Researcher: Our target is the AbiQ-like protein, a lactococcal phage abortive infection protein, from Glaesserella parasuis.
Target sequence: MKQELQLKLCRINPEYTKFLHSIDTRISPEKELDKNKRRIFVGVVLTINHISYFAPLSSAPNTKNNKKPFDKRFVIKITTGFDNKKTIAGIKLNNMFPVLDTVIEDIDLTKEFEEEHKYASLLMKEMLFINNPINQRKIKEKATKVYSKAINKKDNFEQYCCNFKLLEEYYQGFEKSQ
Starting binder, a 75-residue minibinder: DDDDDEEMMFQMLAIRYYILLLIEAYEDVKRKMKKDDGGGDKKKKKIIKELKKTIKQLKKELKKLQKAMKKRKKN

The predicted pose of the binder on its target:
């Protein structure tokens, strides 16, 4: 029996994403050019049909970074919880993948604030959104919909998503490679 | 209704929790400033200033939610 993870914001072991990349190249490993390594391994853990999934966060688009707007089919916008409706990140459900509890790292927000206030404040705002029960239901519902459409090849969802069934077949192999 | 009240109560508890977390971080940084860490004092002073501002903002949001909850119980 596997222990199901509660929906939360967390980090993931970068060696695990490198392993998954060898199975599905849609999963991008860490690039050496990303100077904020703590950010690119942050995401939301949730459960779909008794399998734990990790859905990575993406930074919000703005006019200066030329990022495309978030695609509402796959992305849930994270907004501030301080009466500001500013989008601060997106949960990219098309990029989610199955995870083991052994590759999940908790975020110590106190230590984050001791190191860098601006980044820690961003993490706190994301946690407020994600820990809100209404938002948790929305995230789980949309993740289930994205998963179902991708595996049933509905509305071309499979073209934009990780190969969920392939990853589910092989992801536990990471523990044997340790 | 009952779901809205439960969500508002959760948000108030979550904000209180984060205020306590920020106070802990504030005290930790103040303690580290008393140690001989010459290169970090300017950075630590900035972190303390930002922590105080964020704590104040969270307390303001908590008061807003407490006020909104009180209004709902009157109606």
């Amino acid at each position: 029996m596997k222990q199901e993870l509660q929906l939360k914001l967390c980090r993931i072991n970068p060696e695990y994403t490198k392993f998954l990349h060898s199975i599905d190249t849609r999963i991008s490993p860490e690039k050496e050019l990303d100077k904020n390594k703590r950010r690119i391994f942050v995401g939301v853990v949730l459960t779909i049909n008794h399998i734990s999934y990790f859905a990575p966060l993406s930074s919000a688009p703005n006019t200066k970074n030329n990022k495309k707007p978030f695609d509402k089919r796959f992305v849930i916008k994270i907004t501030t919880g301080f009466d500001n409706k500013k989008t601060i990140a997106g949960i990219k459900l098309n990029n989610m993948f199955p995870v083991l509890d052994t590759v999940i790292e908790d975020i110590d927000l106190t230590k984050e604030f001791e190191e860098e206030h601006k980044y820690a404040s961003l993490l706190m705002k994301e946690m407020l959104f994600i820990n809100n029960p209404i938002n948790q239901r929305k995230i789980k519902e949309k993740a289930t919909k994205v998963y179902s459409k991708a595996i049933n090849k509905k509305d071309n969802f499979e073209q934009y998503c990780c190969n969920f069934k392939l990853l589910e077949e092989y992801y536990q192999g990471f523990e044997k490679s340790q | 209704d009952d779901d809205d009240d439960e969500e508002m109560m959760f948000q108030m508890l979550a904000i209180r929790y984060y205020i306590l977390l920020l106070i802990e971080a504030y005290e930790d940084v103040k303690r580290k400033m008393k140690k001989d860490d010459g290169g970090g004092d300017k950075k630590k002073k900035k972190i303390i200033k930002e922590l105080k501002k964020t704590i104040k903002q969270l307390k303001k949001e908590l008061k807003k939610l407490q006020k909104a909850m009180k209004k709902r119980k009157k109606n």
Nobody has measured binding here; every structure and every effect we discuss comes from a model's computed predictions. First mutant: E to D at position 7 in helix 1, with I to L at position 47 and L to Y at position 51 in helix 2. What happens?

Modeller: Together these changes are predicted to boost binding, so this mutant becomes the best design so far. The starting binder has no reliable predicted placement, so there are no old contacts to compare. In the new model, D7 hydrogen-bonds to the target's N132 and rests against its I134. Y51 lies against the target's F113 and H117, while L47 only grazes the same pair. An aromatic ring plausibly suits that F113 and H117 surface, but the three changes are not separated.

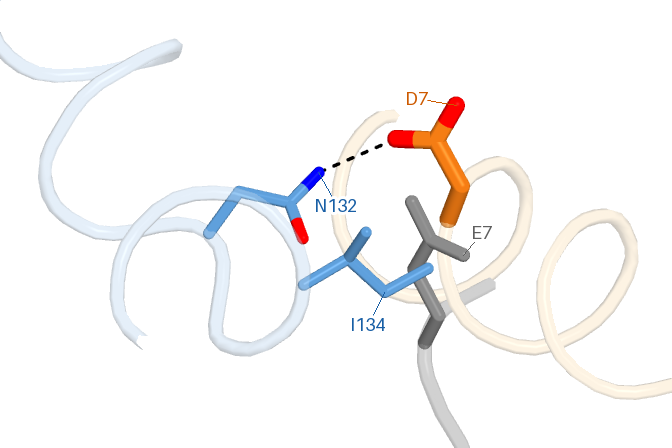
The E to D change at position 7, with the old side chain in gray, the new one in orange and the target's N132 and I134 in blue. Only one of the repeated predictions is pictured each time, with dashes for its possible hydrogen bonds; the description keeps to bonds found in a majority of the models.

Researcher: From there, take E to L at position 6 in helix 1, and Y to S at 51 and L to V at 58 in helix 2.

Modeller: This mutant is expected to reduce affinity severely, and the best design so far stays as it was. Before the changes, E6 touches the target's I134 and forms a salt bridge with its R137, Y51 covers F113 and H117, and L58 sits against M124. Afterwards the model finds no dependable placement, so no new contacts can be read. L6 cannot carry the charge that pairs with R137, and S51 has no ring, which may explain much of the loss. The share of each change is unknown.

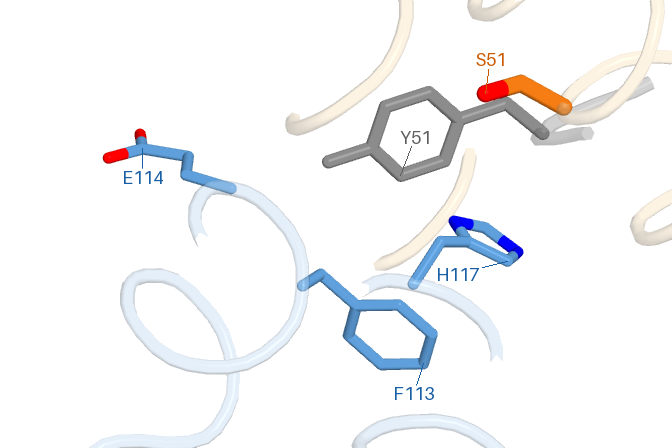
The Y to S change at position 51, laid onto the earlier design's pose, near the target's F113, E114 and H117.

Researcher: Next, L to A at position 22 in helix 1, T to N at 54 and E to K at 61 in helix 2.

Modeller: Binding is predicted to diminish sharply, so the mutant is set aside. In the best design so far, L22 fills space against the target's F113, T54 hydrogen-bonds to H117, and E61 lies against G81 and hydrogen-bonds to the backbone of F82. None of these contacts can be traced in the mutant, whose placement is unreliable. A22 offers much less greasy surface to F113, a likely contributor, though the trial cannot say which change matters most.

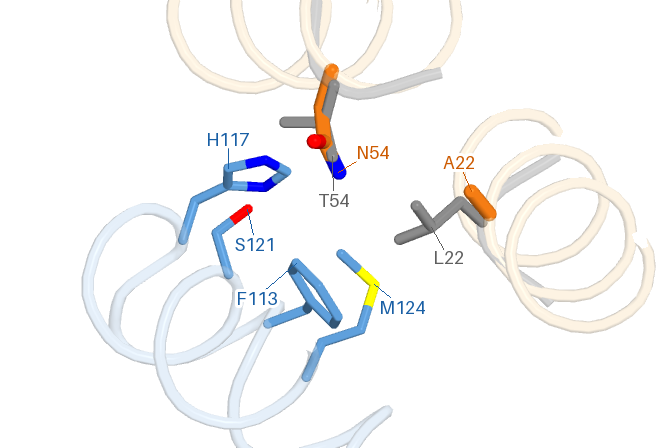
The T to N change at position 54 and the L to A change at position 22, laid onto the earlier design's pose, near the target's F113, H117, S121 and M124.

Researcher: Now F to H at position 10 in helix 1, with Y to Q at 51 and T to L at 54 in helix 2.

Modeller: Affinity is expected to be greatly reduced, and the design we build on is unchanged. F10 normally nestles against the target's N131, N132 and P133; Y51 covers F113 and H117; T54 hydrogen-bonds to H117. With all three replaced, the binder no longer has a trustworthy predicted position. One plausible reason is that L54 has no polar group to hydrogen-bond with H117, but two aromatic side chains are lost at the same time.

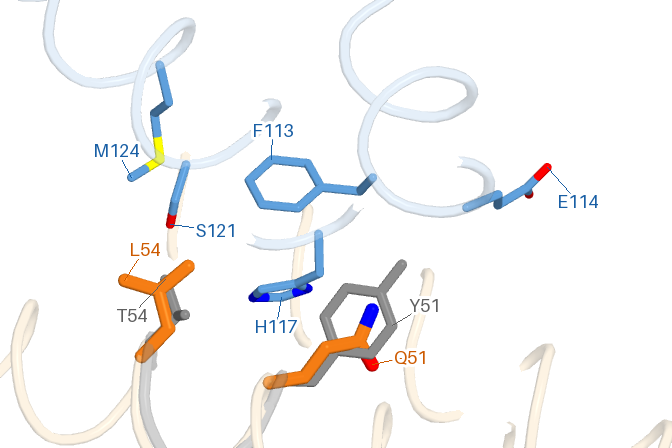
The T to L change at position 54 and the Y to Q change at position 51, laid onto the earlier design's pose, near the target's F113, E114, H117, S121 and M124.

Researcher: What about D to Q at position 7 and L to M at 22, both in helix 1, with L to V at 58 in helix 2?

Modeller: This too is predicted to diminish binding by a wide margin, and it is not carried forward. D7 gives up its hydrogen bond to the target's N132 and its contact with I134, L22 its contact with F113, and L58 its contact with M124, with no settled pose to show replacements. Q7 is polar but uncharged, so the missing negative charge may matter. M22 and V58 are still greasy, and their effects cannot be told apart from it.

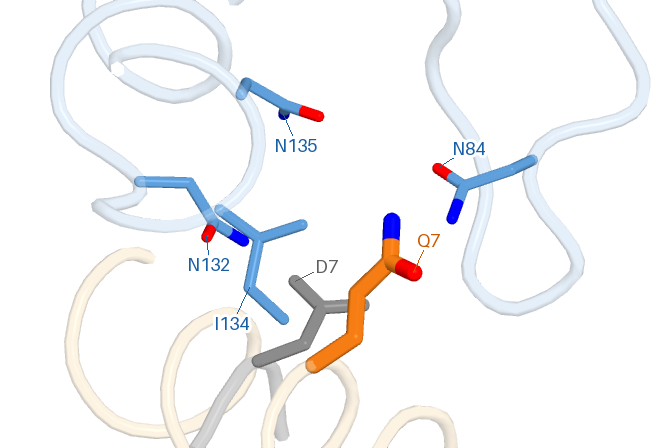
The D to Q change at position 7, near the target's N84, N132, I134 and N135.

Researcher: Here is a single change: D to Q at position 3, near the start of helix 1.

Modeller: On its own it is expected to reduce affinity drastically, so D3 stays. That is surprising, because D3 makes only slight contact with the target's I134 and R137. The change removes a negative charge near the positive R137, which may count for something. Still, such faint contacts do not account for a loss this large, and the mutant's own pose is too uncertain to help.

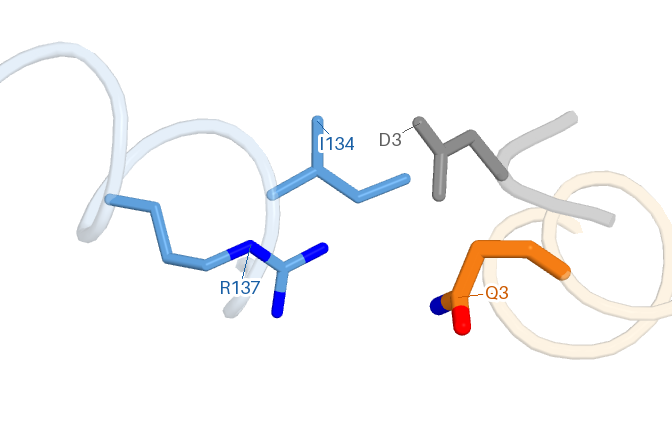
The D to Q change at position 3, laid onto the earlier design's pose, near the target's I134 and R137.

Researcher: Then three in helix 1: F to V at position 10, A to W at 14 and Y to V at 18.

Modeller: The mutant is predicted to diminish binding, plainly though less drastically, and the best design so far holds. The binder shifts on the target. W14, where A14 had only brushed L128, takes over the patch of N131, N132 and P133 that F10 used to cover, while V10 moves to I134. V18 keeps only a light touch on L128, where Y18 had also reached L109 and M124. New contacts appear, including a D7 salt bridge with R137, but L22 leaves F113 and E50 leaves H117. The smaller V18 probably covers less of the target's greasy surface, though the shift blurs any single cause.

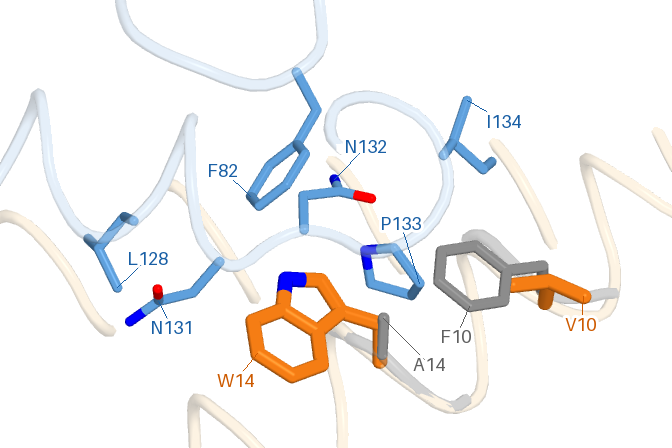
The F to V change at position 10 and the A to W change at position 14, with the old binder laid onto the new pose, near the target's F82, L128, N131, N132, P133 and I134.

Researcher: Next, K to R at position 32 at the far end of helix 1, with Q to E at 57 and E to D at 61 in helix 2.

Modeller: This combination is predicted to boost binding strongly and becomes the best design so far. R32 forms a salt bridge with the target's E114, where K32 had no lasting contact. E57, like Q57, makes no steady contact. D61 gives up E61's contacts with G81 and F82, so those are evidently not indispensable. The new pairing of opposite charges at E114 is a reasonable explanation, but the three changes come as a set.

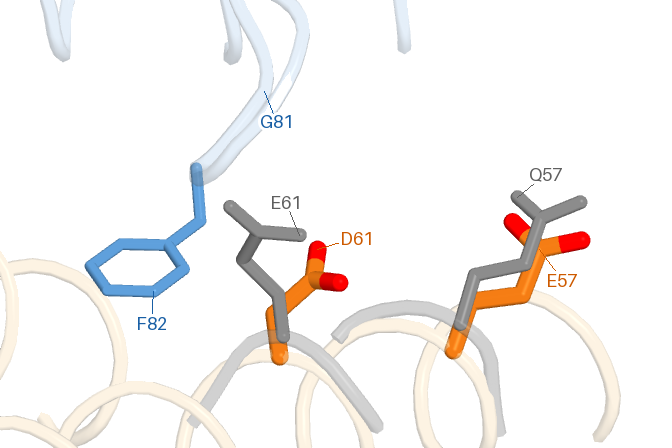
The E to D change at position 61 and the Q to E change at position 57, near the target's G81 and F82.

Researcher: Building on that, D to M at position 7, M to L at 8 and F to L at 10, all in helix 1.

Modeller: Affinity is expected to fall heavily, so these changes are dropped. M7 still touches the target's I134 but loses D7's hydrogen bond to N132. L8 grazes F82 just as M8 did. L10 keeps P133 but no longer covers N131 and N132, and the R32 salt bridge with E114 disappears as well. M7 cannot replace D7's charge or hydrogen bonding, and L10 has no ring; either could contribute.

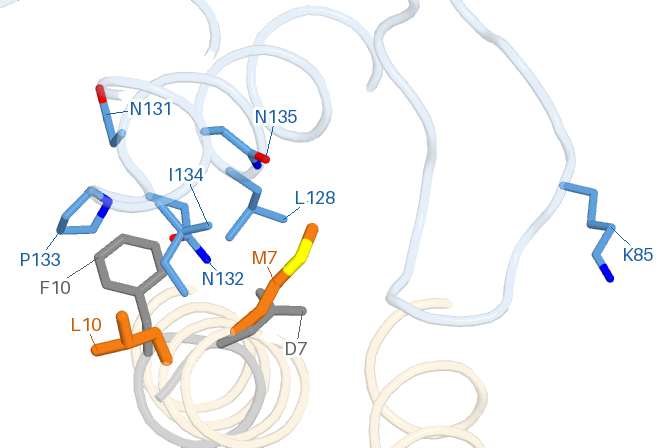
The F to L change at position 10 and the D to M change at position 7, near the target's K85, L128, N131, N132, P133, I134 and N135.

Researcher: Try D to I at position 3 and L to F at 21 in helix 1, with E to D at 50 in helix 2.

Modeller: Together they are predicted to diminish binding, and the best design so far is kept. Yet several contacts grow: I3 settles on the target's I134, and F21 reaches L109, T110 and F113, where L21 only skimmed T110. D50 keeps E50's contact with H117 and the hydrogen bond from its own backbone. Against that, D7 loses its hydrogen bond to N132 and R32 its salt bridge with E114. Those polar losses may outweigh the added greasy contact, but the trial does not show which change causes them.

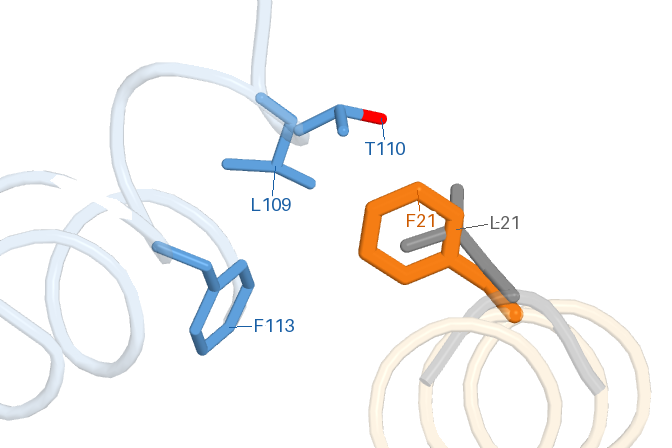
The L to F change at position 21, near the target's L109, T110 and F113.

Researcher: How about F to Y at position 10 and A to R at 14 in helix 1, with K to R at 43 near the start of helix 2?

Modeller: This mutant is expected to reduce affinity, so nothing is carried forward. The contacts do not explain why. Y10 keeps F10's hold on the target's N131, N132 and P133 and adds a hydrogen bond to the backbone of N131. R14 brushes L128 and N131, where A14 touched L128 alone, and R43 hydrogen-bonds to the backbone of E114. More contacts on paper do not bring stronger predicted binding here.

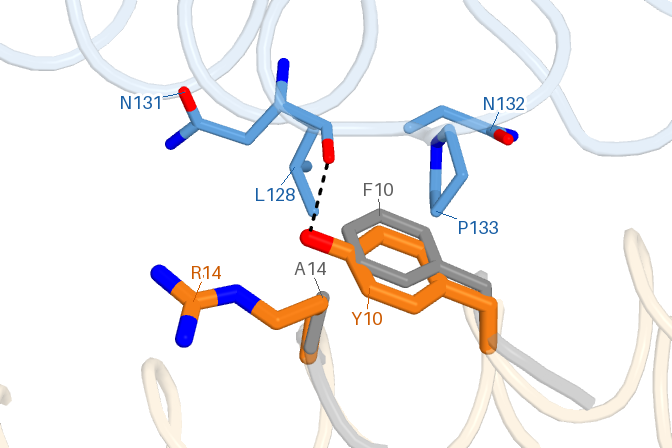
The F to Y change at position 10 and the A to R change at position 14, near the target's L128, N131, N132 and P133.

Researcher: Another single change: T to S at position 54 in helix 2.

Modeller: It is predicted to diminish binding severely, so T54 remains. S54 still hydrogen-bonds to the target's H117, just as T54 does, so the listed contacts offer no explanation. The side chains differ by one methyl group, and its loss may matter, but that is only a guess for so large an effect.

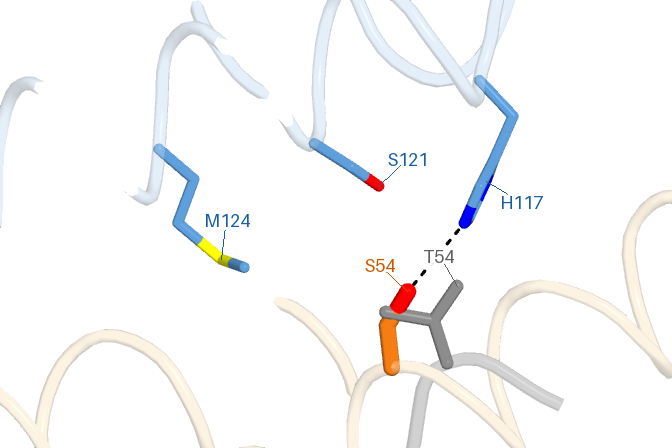
The T to S change at position 54, near the target's H117, S121 and M124.

Researcher: And L to F at position 21 in helix 1, this time by itself?

Modeller: Alone, it is expected to enhance affinity, and the mutant becomes the best design so far. F21 spreads over the target's L109, T110 and F113, where L21 had only a light touch on T110. The larger aromatic side chain probably suits this mostly greasy patch. Nearby, E6 gains contact with I134, D7 swaps its contact with I134 for a salt bridge with K85, and Q11 hydrogen-bonds to the backbone of G81. Since this change helps alone, the earlier drop with I3 and D50 presumably comes from one or both of those.

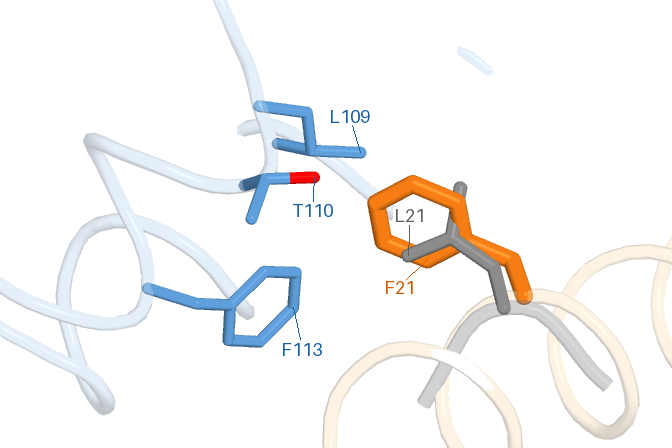
The L to F change at position 21 made alone, near the target's L109, T110 and F113.

Researcher: On that design, Q to I at position 11 and A to N at 14 in helix 1, with L to A at 65 in helix 2.

Modeller: Binding is predicted to diminish, and the best design so far stands. The pose shifts. I11 loses Q11's hydrogen bond to the backbone of the target's G81 and its contact with L128, resting on N132 instead. N14 trades L128 for a hydrogen bond to N131, while A65 still touches F82. D7 exchanges K85 and N132 for R137 and P133. I11 cannot make a side-chain hydrogen bond, which may be part of the cost.

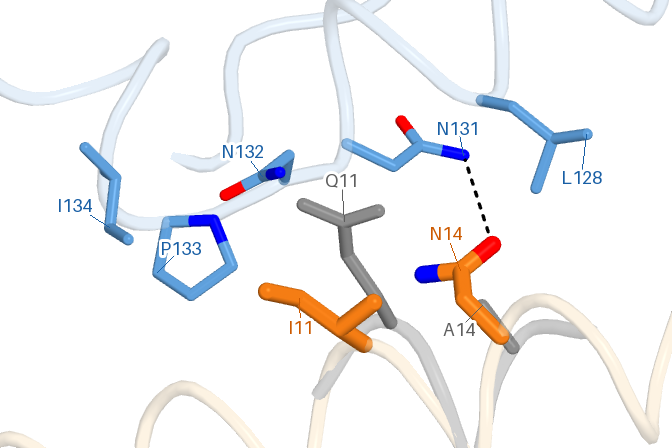
The Q to I change at position 11 and the A to N change at position 14, with the old binder laid onto the new pose, near the target's L128, N131, N132, P133 and I134.

Researcher: What of I to Y at position 15 in helix 1, with K to S at 46 and L to A at 65 in helix 2?

Modeller: The mutant is expected to reduce affinity and is not kept. Y15 lies against the target's F82 and L128, where I15 barely reached L128, and Q11 also gains F82. Position 46 has no steady contact before or after, and A65 holds on to F82. The one listed loss is F10's contact with N131. That seems too little to explain the result.

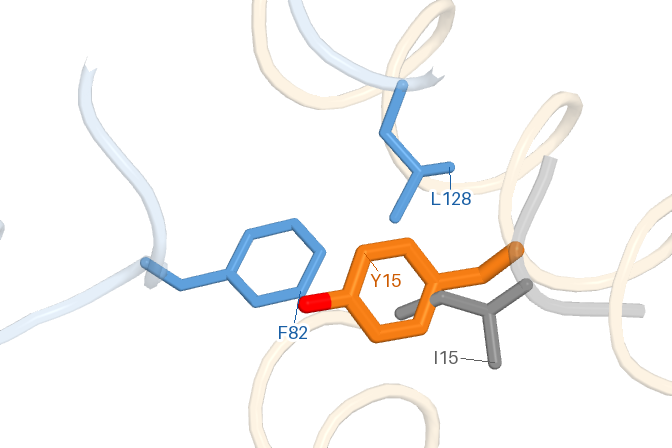
The I to Y change at position 15, near the target's F82 and L128.

Researcher: And F to V at position 10 and A to N at 14 in helix 1, with K to S at 46 in helix 2?

Modeller: This is predicted to diminish binding, so the best design so far is unchanged. V10 keeps only the target's P133, losing N131 and N132. N14 gives up L128 for a hydrogen bond to the backbone of N131, and S46 gains one to H117. The pose shifts, and D7 trades K85 and N132 for R137 and I134. The smaller, ringless V10 probably fills its patch less well, though the changes are not separated.

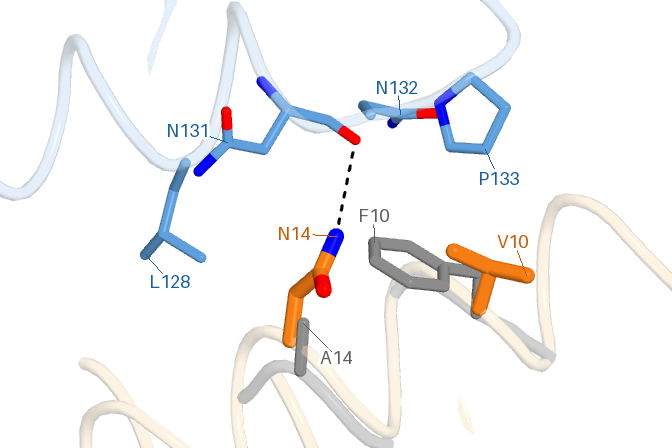
The F to V change at position 10 and the A to N change at position 14, with the old binder laid onto the new pose, near the target's L128, N131, N132 and P133.

Researcher: Which design comes out best overall?

Modeller: The one carrying D7, F21, R32, L47, Y51, E57 and D61, with binding predicted to be far stronger than the starting binder's.
Best design overall: DDDDDEDMMFQMLAIRYYILFLIEAYEDVKRRMKKDDGGGDKKKKKLIKEYKKTIKELKKDLKKLQKAMKKRKKN

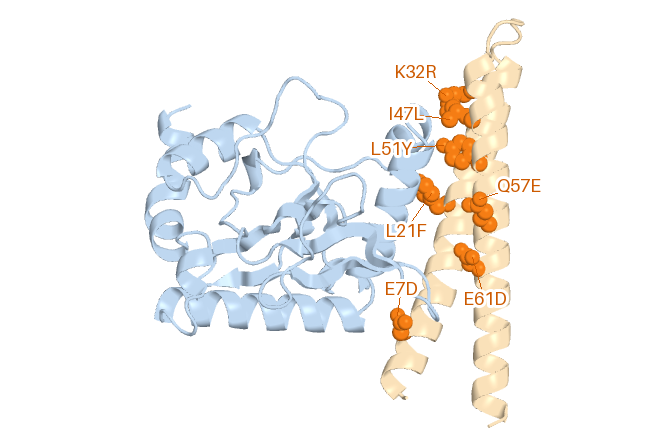
The whole complex of the final design, with the target in pale blue, the binder in pale orange and the side chains that differ from the start as orange spheres.

Researcher: So what does this target want from a binder?

Modeller: The predictions favor a greasy, partly aromatic center with charged and polar contacts around it. At position 21, F is the best-supported choice, because it helps alone against the target's L109, T110 and F113. Y51 suits F113 and H117, and both mutants that replace it with a small or polar residue fall far behind, though always alongside other changes. L22 on F113, Y18 on M124 and L128, and L58 on M124 look worth keeping, with the same caution.

Position 10 favors F against N131, N132 and P133. H, V, L and even Y all appear in weaker mutants, but never alone. Position 14 favors a small A beside L128, since W, R and N all come with losses, again in combinations.

Charge should complement the target. An acid at 6 can pair with R137, D at 7 with K85 and N132, and R at 32 with E114. D3 deserves to stay, since its change to Q is costly alone, even if the contacts do not say why. T54 is similar: it hydrogen-bonds to H117, yet S does the same and fares much worse.

The predictions advise against removing acids near R137 and K85, shrinking the central greasy side chains, or trusting a new contact merely because it appears. One spot remains untested: the binder's D28 sits near the target's E114, where two negative charges should repel.